The target was ADP-ribosylglycohydrolase from Actinomycetes.

Target sequence: MVPLLSSATAAGDDRDAAEHGVAITGSEPSQWNTYSRGMHSHLSFHNPPALPHDVVVGTLERALGDQAHEPEAAGVLVGSALSDDDREFVEHWCVQVGTRAVSGSPLLGLAGLCLGHTARRFGRLSDEAVALAYSLAARAEVDASDVDGRALDGLDDVRSFLHLW

Starting minibinder sequence: MLPRSFIDRFAEYVRHIYPEVYEALQAAGSDEERAEIIRAVVDNLPEGVLSPRMKREYEEYRR

In silico complex, binder last:
């Protein structure tokens, strides 16, 4: 039996099959080669996909309990914020991550950014989510090593798309 | 010419959205090369990926 999990890094990832408006592969001219001299032929871009909610929840909870899983969780959270059509689910998990991640975690700035993506896509956030976006941005202004500057970009989107000042 | 601070902020902004762009920016040999990568990315991104602030700052620095 060939476990799909061991080949899933290659076969179970079907992002390039979905219509996301960007694909990484292409036949563009070789103007620049930043990917060991291969990147120049791939001028298509894929947004990370929305995953099933149980997978998202499991991945995020694992990272909140063990920082070794934060890189995987970052991709999963941003994929939800850009691609999942369930605003309440996305908003809830941005708030969970932005509340529970430890100081210095890249997940804090990312949660703020993802609230901005959510505000842009849906045109609304709960009061709790808005309050968190302001709180993370304030922390980033005080100390970028606590919350990184992506929280500031997120708050700008929240304010712009929800018409807050 | 894009300032280094903008280049660094752009790299972090796309890091988990487009990891290959992030890696290309880290591997580039100069800020001029990074600026060219960013221009190619901005010209080819789908609508709605860049925040209005990021897009406005890019346009300001580009001229």
């Amino acid at each position: 039996m060939v476990p799909l999990l061991s080949s899933a890094t290659a076969a179970g990832d079907d992002r390039d099959a979905a219509e996301h408006g960007v694909a990484i592969t292409g036949s563009e001219p070789s103007q620049w080669n930043t990917y060991s001299r291969g990147m120049h032929s791939h001028l298509s871009f894929h947004n990370p996909p929305a995953l099933p909610h149980d997978v998202v929840v499991g991945t995020l909870e694992r990272a909140l309990g063990d920082q070794a899983h934060e890189p995987e969780a970052a991709g999963v959270l941003v994929g939800s914020a850009l691609s999942d059509d369930d605003r309440e689910f996305v908003e809830h998990w941005c708030v969970q991550v932005g509340t529970r991640a430890v100081s210095g975690s890249p997940l804090l700035g990312l949660a703020g950014l993802c609230l901005g993506h959510t505000a842009r896509r849906f045109g609304r956030l709960s009061d709790e989510a808005v309050a968190l976006a302001y709180s993370l941005a304030a922390r980033a202004e005080v100390d970028a090593s606590d919350v990184d500057g992506r929280a500031l970009d997120g708050l700008d989107d929240v304010r712009s798309f929800l018409h807050l000042w | 010419m894009l300032p280094r601070s903008f280049i660094d902020r752009f790299a972090e902004y796309v890091r988990h959205i487009y990891p290959e762009v992030y890696e290309a920016l880290q591997a580039a040999g100069s800020d001029e090369e990074r600026a060219e990568i960013i221009r190619a990315v901005v010209d080819n991104l789908p609508e709605g990926v860049l925040s209005p602030r990021m897009k406005r700052e890019y346009e300001e620095y580009r001229r």

Nothing here was measured in the laboratory; all structures and effects on binding are computed predictions.

## Round 1: R9K

R9K was disfavored by the calculation. R9, in the binder's first helix, formed a salt bridge with target D153, whereas the lysine variant could not be placed reliably on the target. Since lysine keeps the positive charge, arginine's longer reach or broader hydrogen-bonding group probably mattered. The starting design remained the template for further edits.

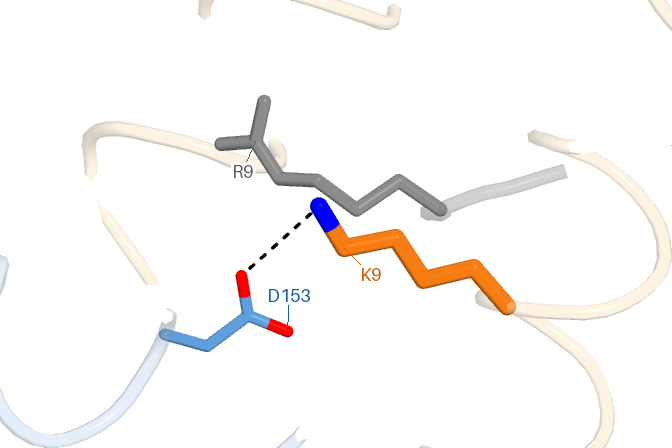
R9K near target D153, with the old side chain in gray, the new one in orange and the target in blue. Dashes in these pictures mark polar contacts in a single prediction; the text goes by what most predictions agree on, which may be fewer bonds.

## Round 2: L45A

L45A was predicted to strengthen binding and became the template. The loop leucine had rested against target F45, which alanine only grazed. The binder shifted, gaining a backbone hydrogen bond from V49 to target R120 and losing the contact between I37 and target W32. The smaller side chain may have let the loop settle more favorably.

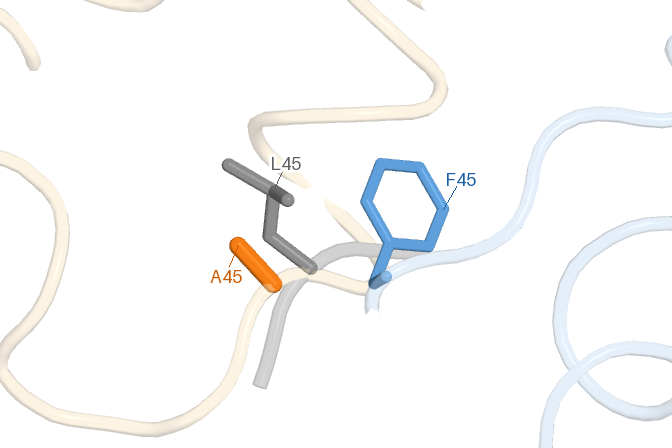
L45A beside target F45.

## Round 3: E20K

E20K scored about level with the template and was not kept. In the second helix, glutamate had brushed target L43 and S44, and lysine brushed only L43. The position seemed too peripheral for a charge reversal to matter.

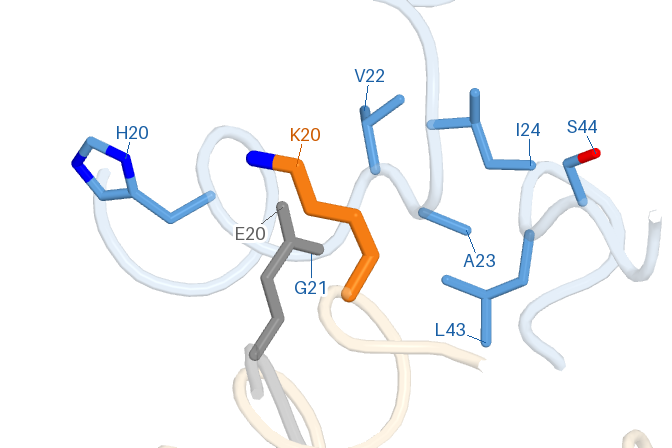
E20K with nearby target residues, including L43 and S44.

## Round 4: V41Y

Predicted affinity fell sharply with V41Y, and it was discarded. V41, in the third helix, sat against target F45, but the variant had no dependable binding pose. A tyrosine ring was probably too large for the space valine filled.

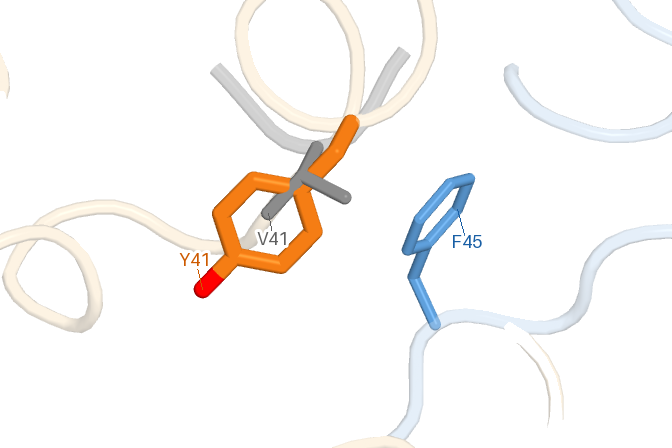
V41Y next to target F45.

## Round 5: V49P

V49P left predicted binding essentially unchanged, so the template stood. This loop position traded its backbone hydrogen bond to target R120 for nonpolar contact with target L82, while binder V21 and A45 settled against target F45. The gains and the loss may have canceled.

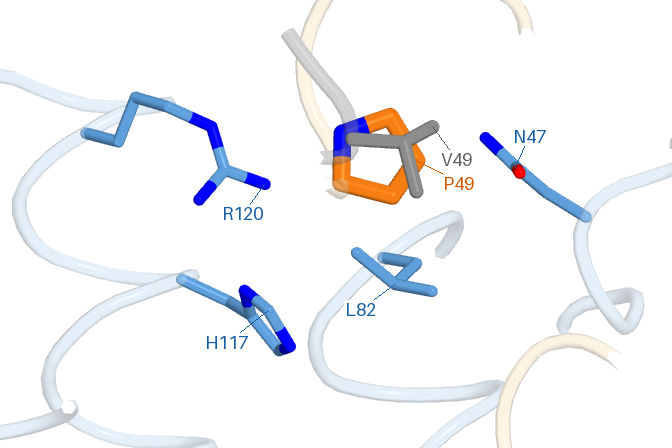
V49P among target N47, L82, H117 and R120, with the old binder overlaid on the new pose.

## Round 6: V21K

V21K scored far below the template and was dropped. Valine, in the second helix, had only lightly touched target L43 and F45, yet with lysine no convincing complex emerged. Even a light contact can lie in hydrophobic surroundings, where a long, charged side chain is likely to be costly.

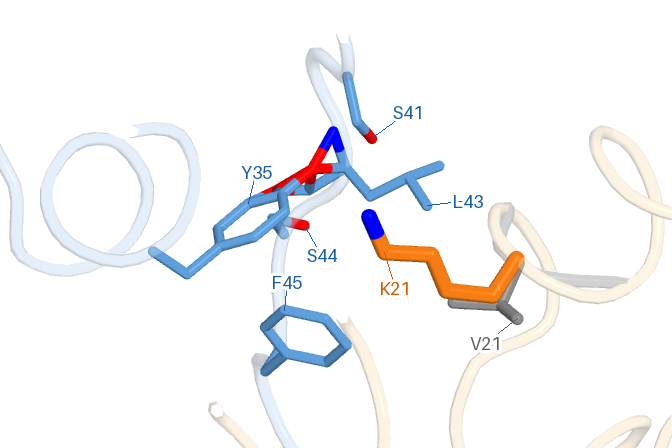
V21K overlaid on the earlier pose, near target Y35, L43 and F45.

## Round 7: V49L

By the model, V49L was less likely to bind, and valine stayed. The template had a backbone hydrogen bond here to target R120, while the variant's placement was uncertain. Proline had lost that bond without penalty, so leucine's extra bulk or different shape was the more plausible cause.

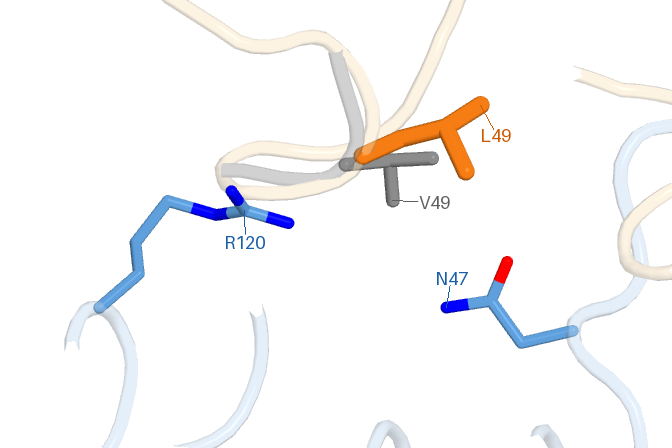
V49L overlaid on the earlier pose, with target N47 and R120.

## Round 8: Y18Q

The calculation strongly disfavored Y18Q, which was rejected. From the loop after the first helix, Y18 lay against target F45 and H46 and hydrogen-bonded to target N47. The glutamine variant found no reliable pose. Glutamine can also form hydrogen bonds, which suggested that the ring's surface and reach were important.

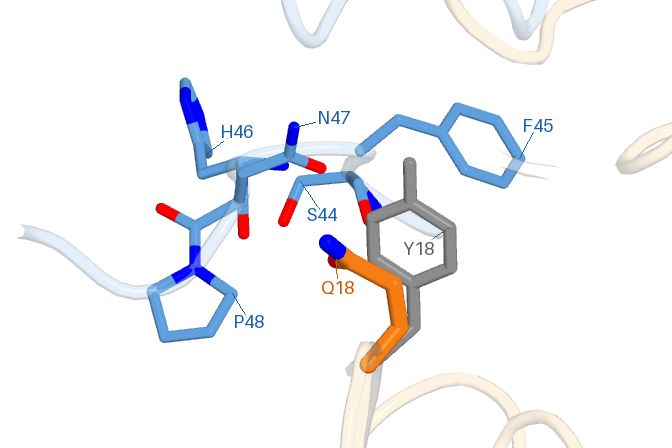
Y18Q alongside the target stretch from S44 to P48.

## Round 9: R53Y

R53Y made little difference to predicted affinity and was not adopted. Arginine, in the fourth helix, had formed a salt bridge with target D156. Tyrosine still touched D156 and hydrogen-bonded to target S160. Elsewhere, binder S51 gained a hydrogen bond to target D157, and binder H16 met target V78. These additions apparently offset the lost charge pair.

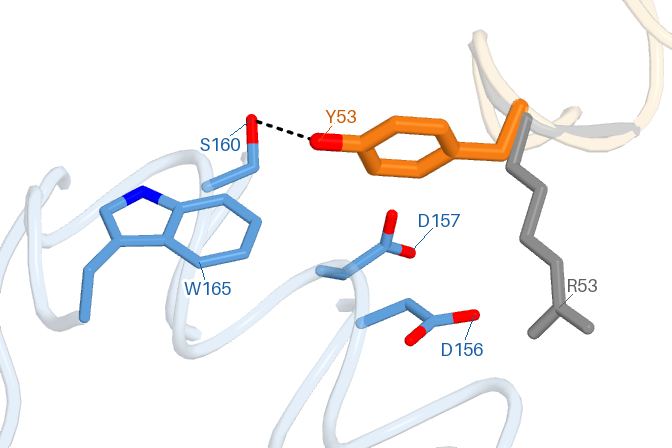
R53Y with target D156, D157, S160 and W165, the old binder superimposed on the new pose.

## Round 10: H16D

Predicted affinity rose with H16D, making L45A+H16D the template. Histidine, in the first helix, had leaned on target A74. Aspartate kept that contact, reached target L110 and formed a salt bridge with target R150. The new charge pair probably outweighed any repulsion from binder E12, which now lay against the similarly charged target D148.

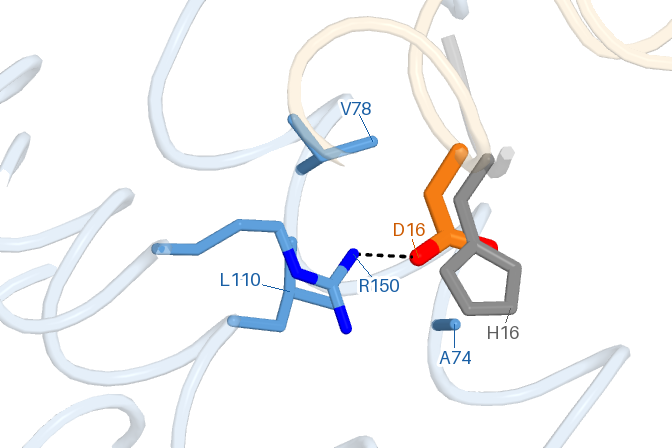
H16D with target A74, V78, L110 and R150.

## Round 11: Y18R

Y18R was predicted to weaken binding greatly and was set aside. Tyrosine had engaged target F45, H46 and N47, whereas the arginine variant could not be positioned with confidence. Arginine offers length and hydrogen bonds, but a flexible, charged chain seemed a poor substitute for an aromatic ring.

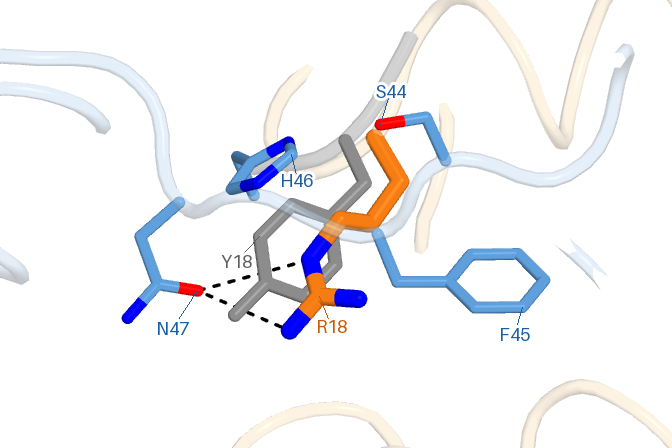
Y18R near target S44, F45, H46 and N47.

## Round 12: Y18Q

Y18Q, now made on the updated template, again scored far below it and was not retained. Tyrosine's contacts with target F45, H46 and N47 once more gave way to an uncertain pose. The salt bridge from binder D16 evidently could not compensate.

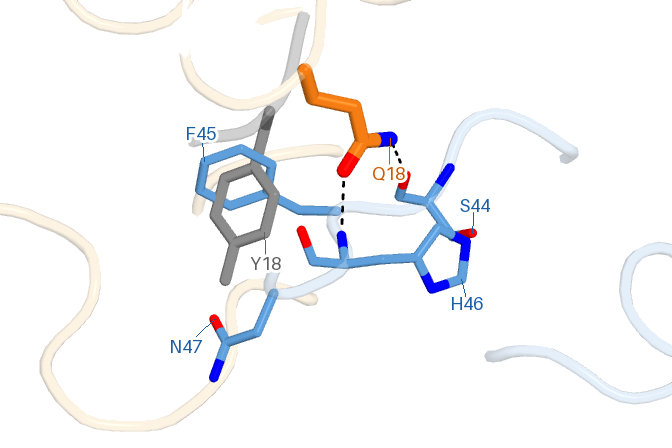
Y18Q near target S44, F45, H46 and N47.

## Round 13: S30D

S30D was neutral in the calculation, leaving the template as it was. Although the pose moved, neither residue at this loop position made lasting contact with the target, so the added charge presumably had no partner there.

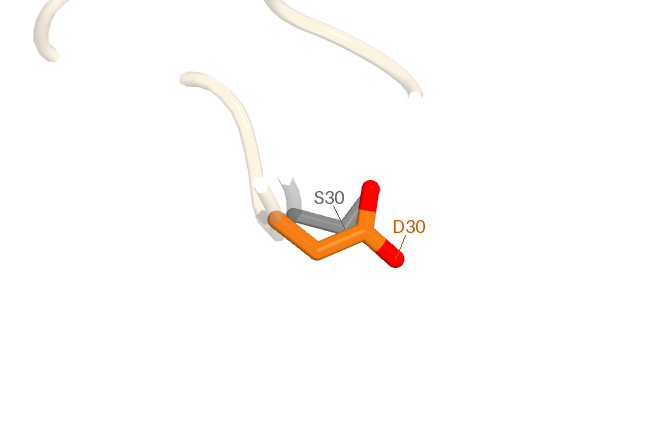
S30D with the old binder overlaid on the new pose and no target residue close enough to draw.

## Round 14: P52L

P52L was predicted to strengthen binding greatly, and the template became L45A+H16D+P52L. Like proline, leucine lay against target F161, but it also made a backbone hydrogen bond to target D157. Proline has no backbone NH, so the edit plausibly supplied a donor at the start of the fourth helix, a natural place to meet a carboxylate.

The binder also repositioned. Its R53 gained contacts with target L152 and D153, its R56 formed a salt bridge with target D156, and its E12 withdrew from target D148 and R150. Separating the two acidic residues E12 and D148 may have contributed too.

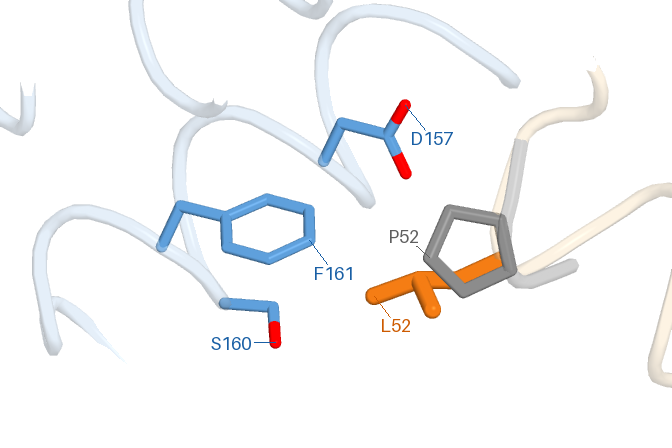
P52L with target D157, S160 and F161, the old binder superimposed on the new pose.

## Round 15: R56F

R56F scored about the same as the template and was not carried forward. The salt bridge from this fourth-helix position to target D156 disappeared, and phenylalanine found no steady partner. That bridge therefore seemed to add little, perhaps because binder R53 already paired with D156.

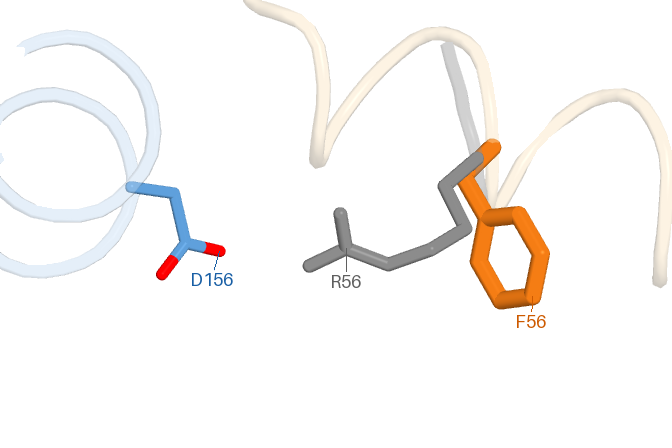
R56F near target D156.

## Round 16: D16E

Predicted affinity fell with D16E, so aspartate was kept. Glutamate preserved the contact with target A74 and the salt bridge with target R150, and added contact with target L110. As the pose shifted, binder E12 and Y13 gained backbone hydrogen bonds to R150. These contacts did not explain the decline.

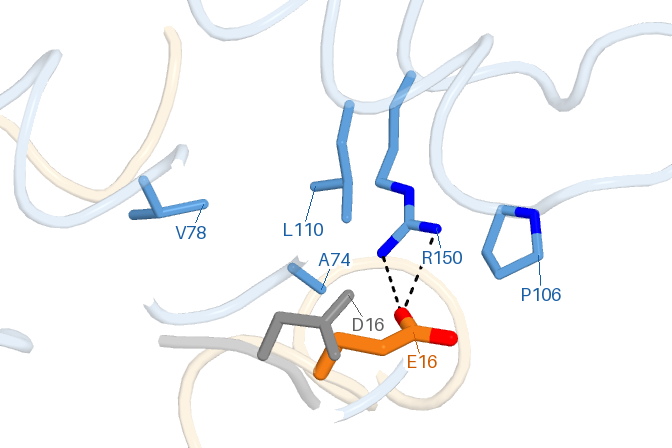
D16E among target A74, V78, P106, L110 and R150.

## Round 17: I37Y

By the model, I37Y was about as likely to bind as the template, which stayed in place. Isoleucine, in the third helix, had only skimmed target L43, while tyrosine pressed against target M39, H40 and L43 in an altered pose. Covering more surface here brought no predicted benefit.

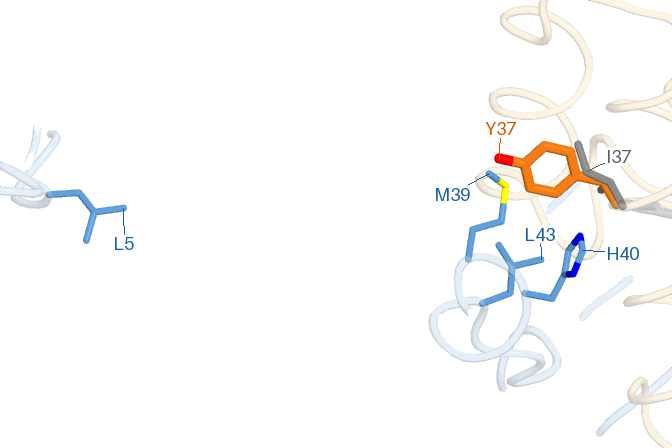
I37Y with target L5, M39, H40 and L43.

## Round 18: Y18R

Y18R, repeated on the current template, was again strongly disfavored and was rejected. This time a pose was obtained, in which arginine touched target F45 but lost tyrosine's contact with H46 and hydrogen bond to N47. The binder shifted, and its D16, N44 and R56 lost interactions with target A74, F45 and D156, respectively, although its Y13 gained a backbone hydrogen bond to target R150. Such scattered losses suggested that Y18 helped to orient the whole binder.

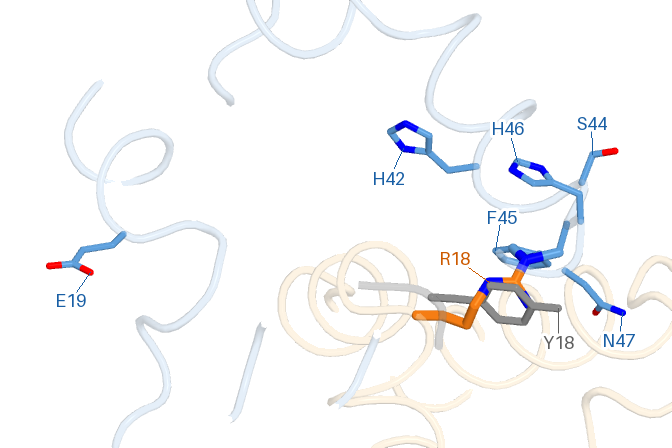
Y18R with nearby target residues, including F45, H46 and N47.

## The resulting design

The best design was L45A+H16D+P52L, which scored far above the start and had a confidently predicted interface.

Final sequence: MLPRSFIDRFAEYVRDIYPEVYEALQAAGSDEERAEIIRAVVDNAPEGVLSLRMKREYEEYRR

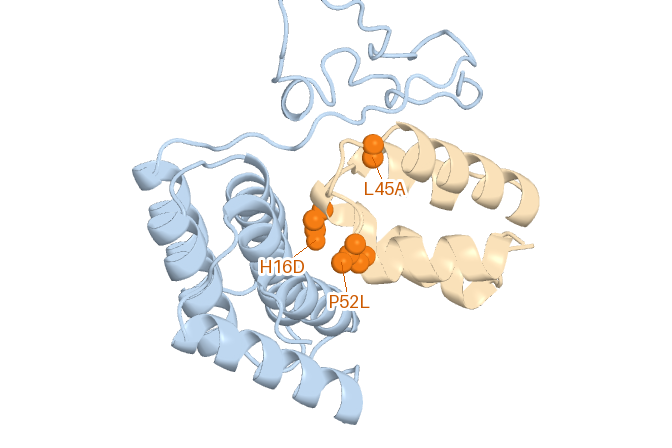
The whole final complex, with the target in pale blue, the binder in pale orange and the side chains changed by L45A+H16D+P52L as orange spheres.

## What the target wants from a binder

The predictions favored a closely fitted, largely nonpolar surface around target F45, supplied by binder Y18, V21, V41, N44 and P46. Tyrosine at position 18, offering both a ring and a hydrogen bond to target N47, was far preferred to glutamine or arginine. Compact side chains suited its surroundings: valine at 21 and 41, alanine at 45, and valine or proline at 49.

Along the binder's first helix, Y13 and I17 covered target L113 and V78, though neither was varied. The charge pairs beside them appeared sensitive to geometry. The calculation preferred arginine to lysine at 9, opposite target D153, and aspartate to histidine or glutamate at 16, opposite target R150.

In the fourth helix, it favored leucine at 52, with a nonpolar side chain for target F161 and a backbone able to bond to target D157. Position 53 accepted arginine or tyrosine against target D156, while the edits at 20, 30, 37 and 56 changed little.

The predictions argued against replacing Y18, putting a positive charge at 21, adding bulk at 41 or 49, keeping proline at 52, or treating residues of the same charge as interchangeable at 9 and 16.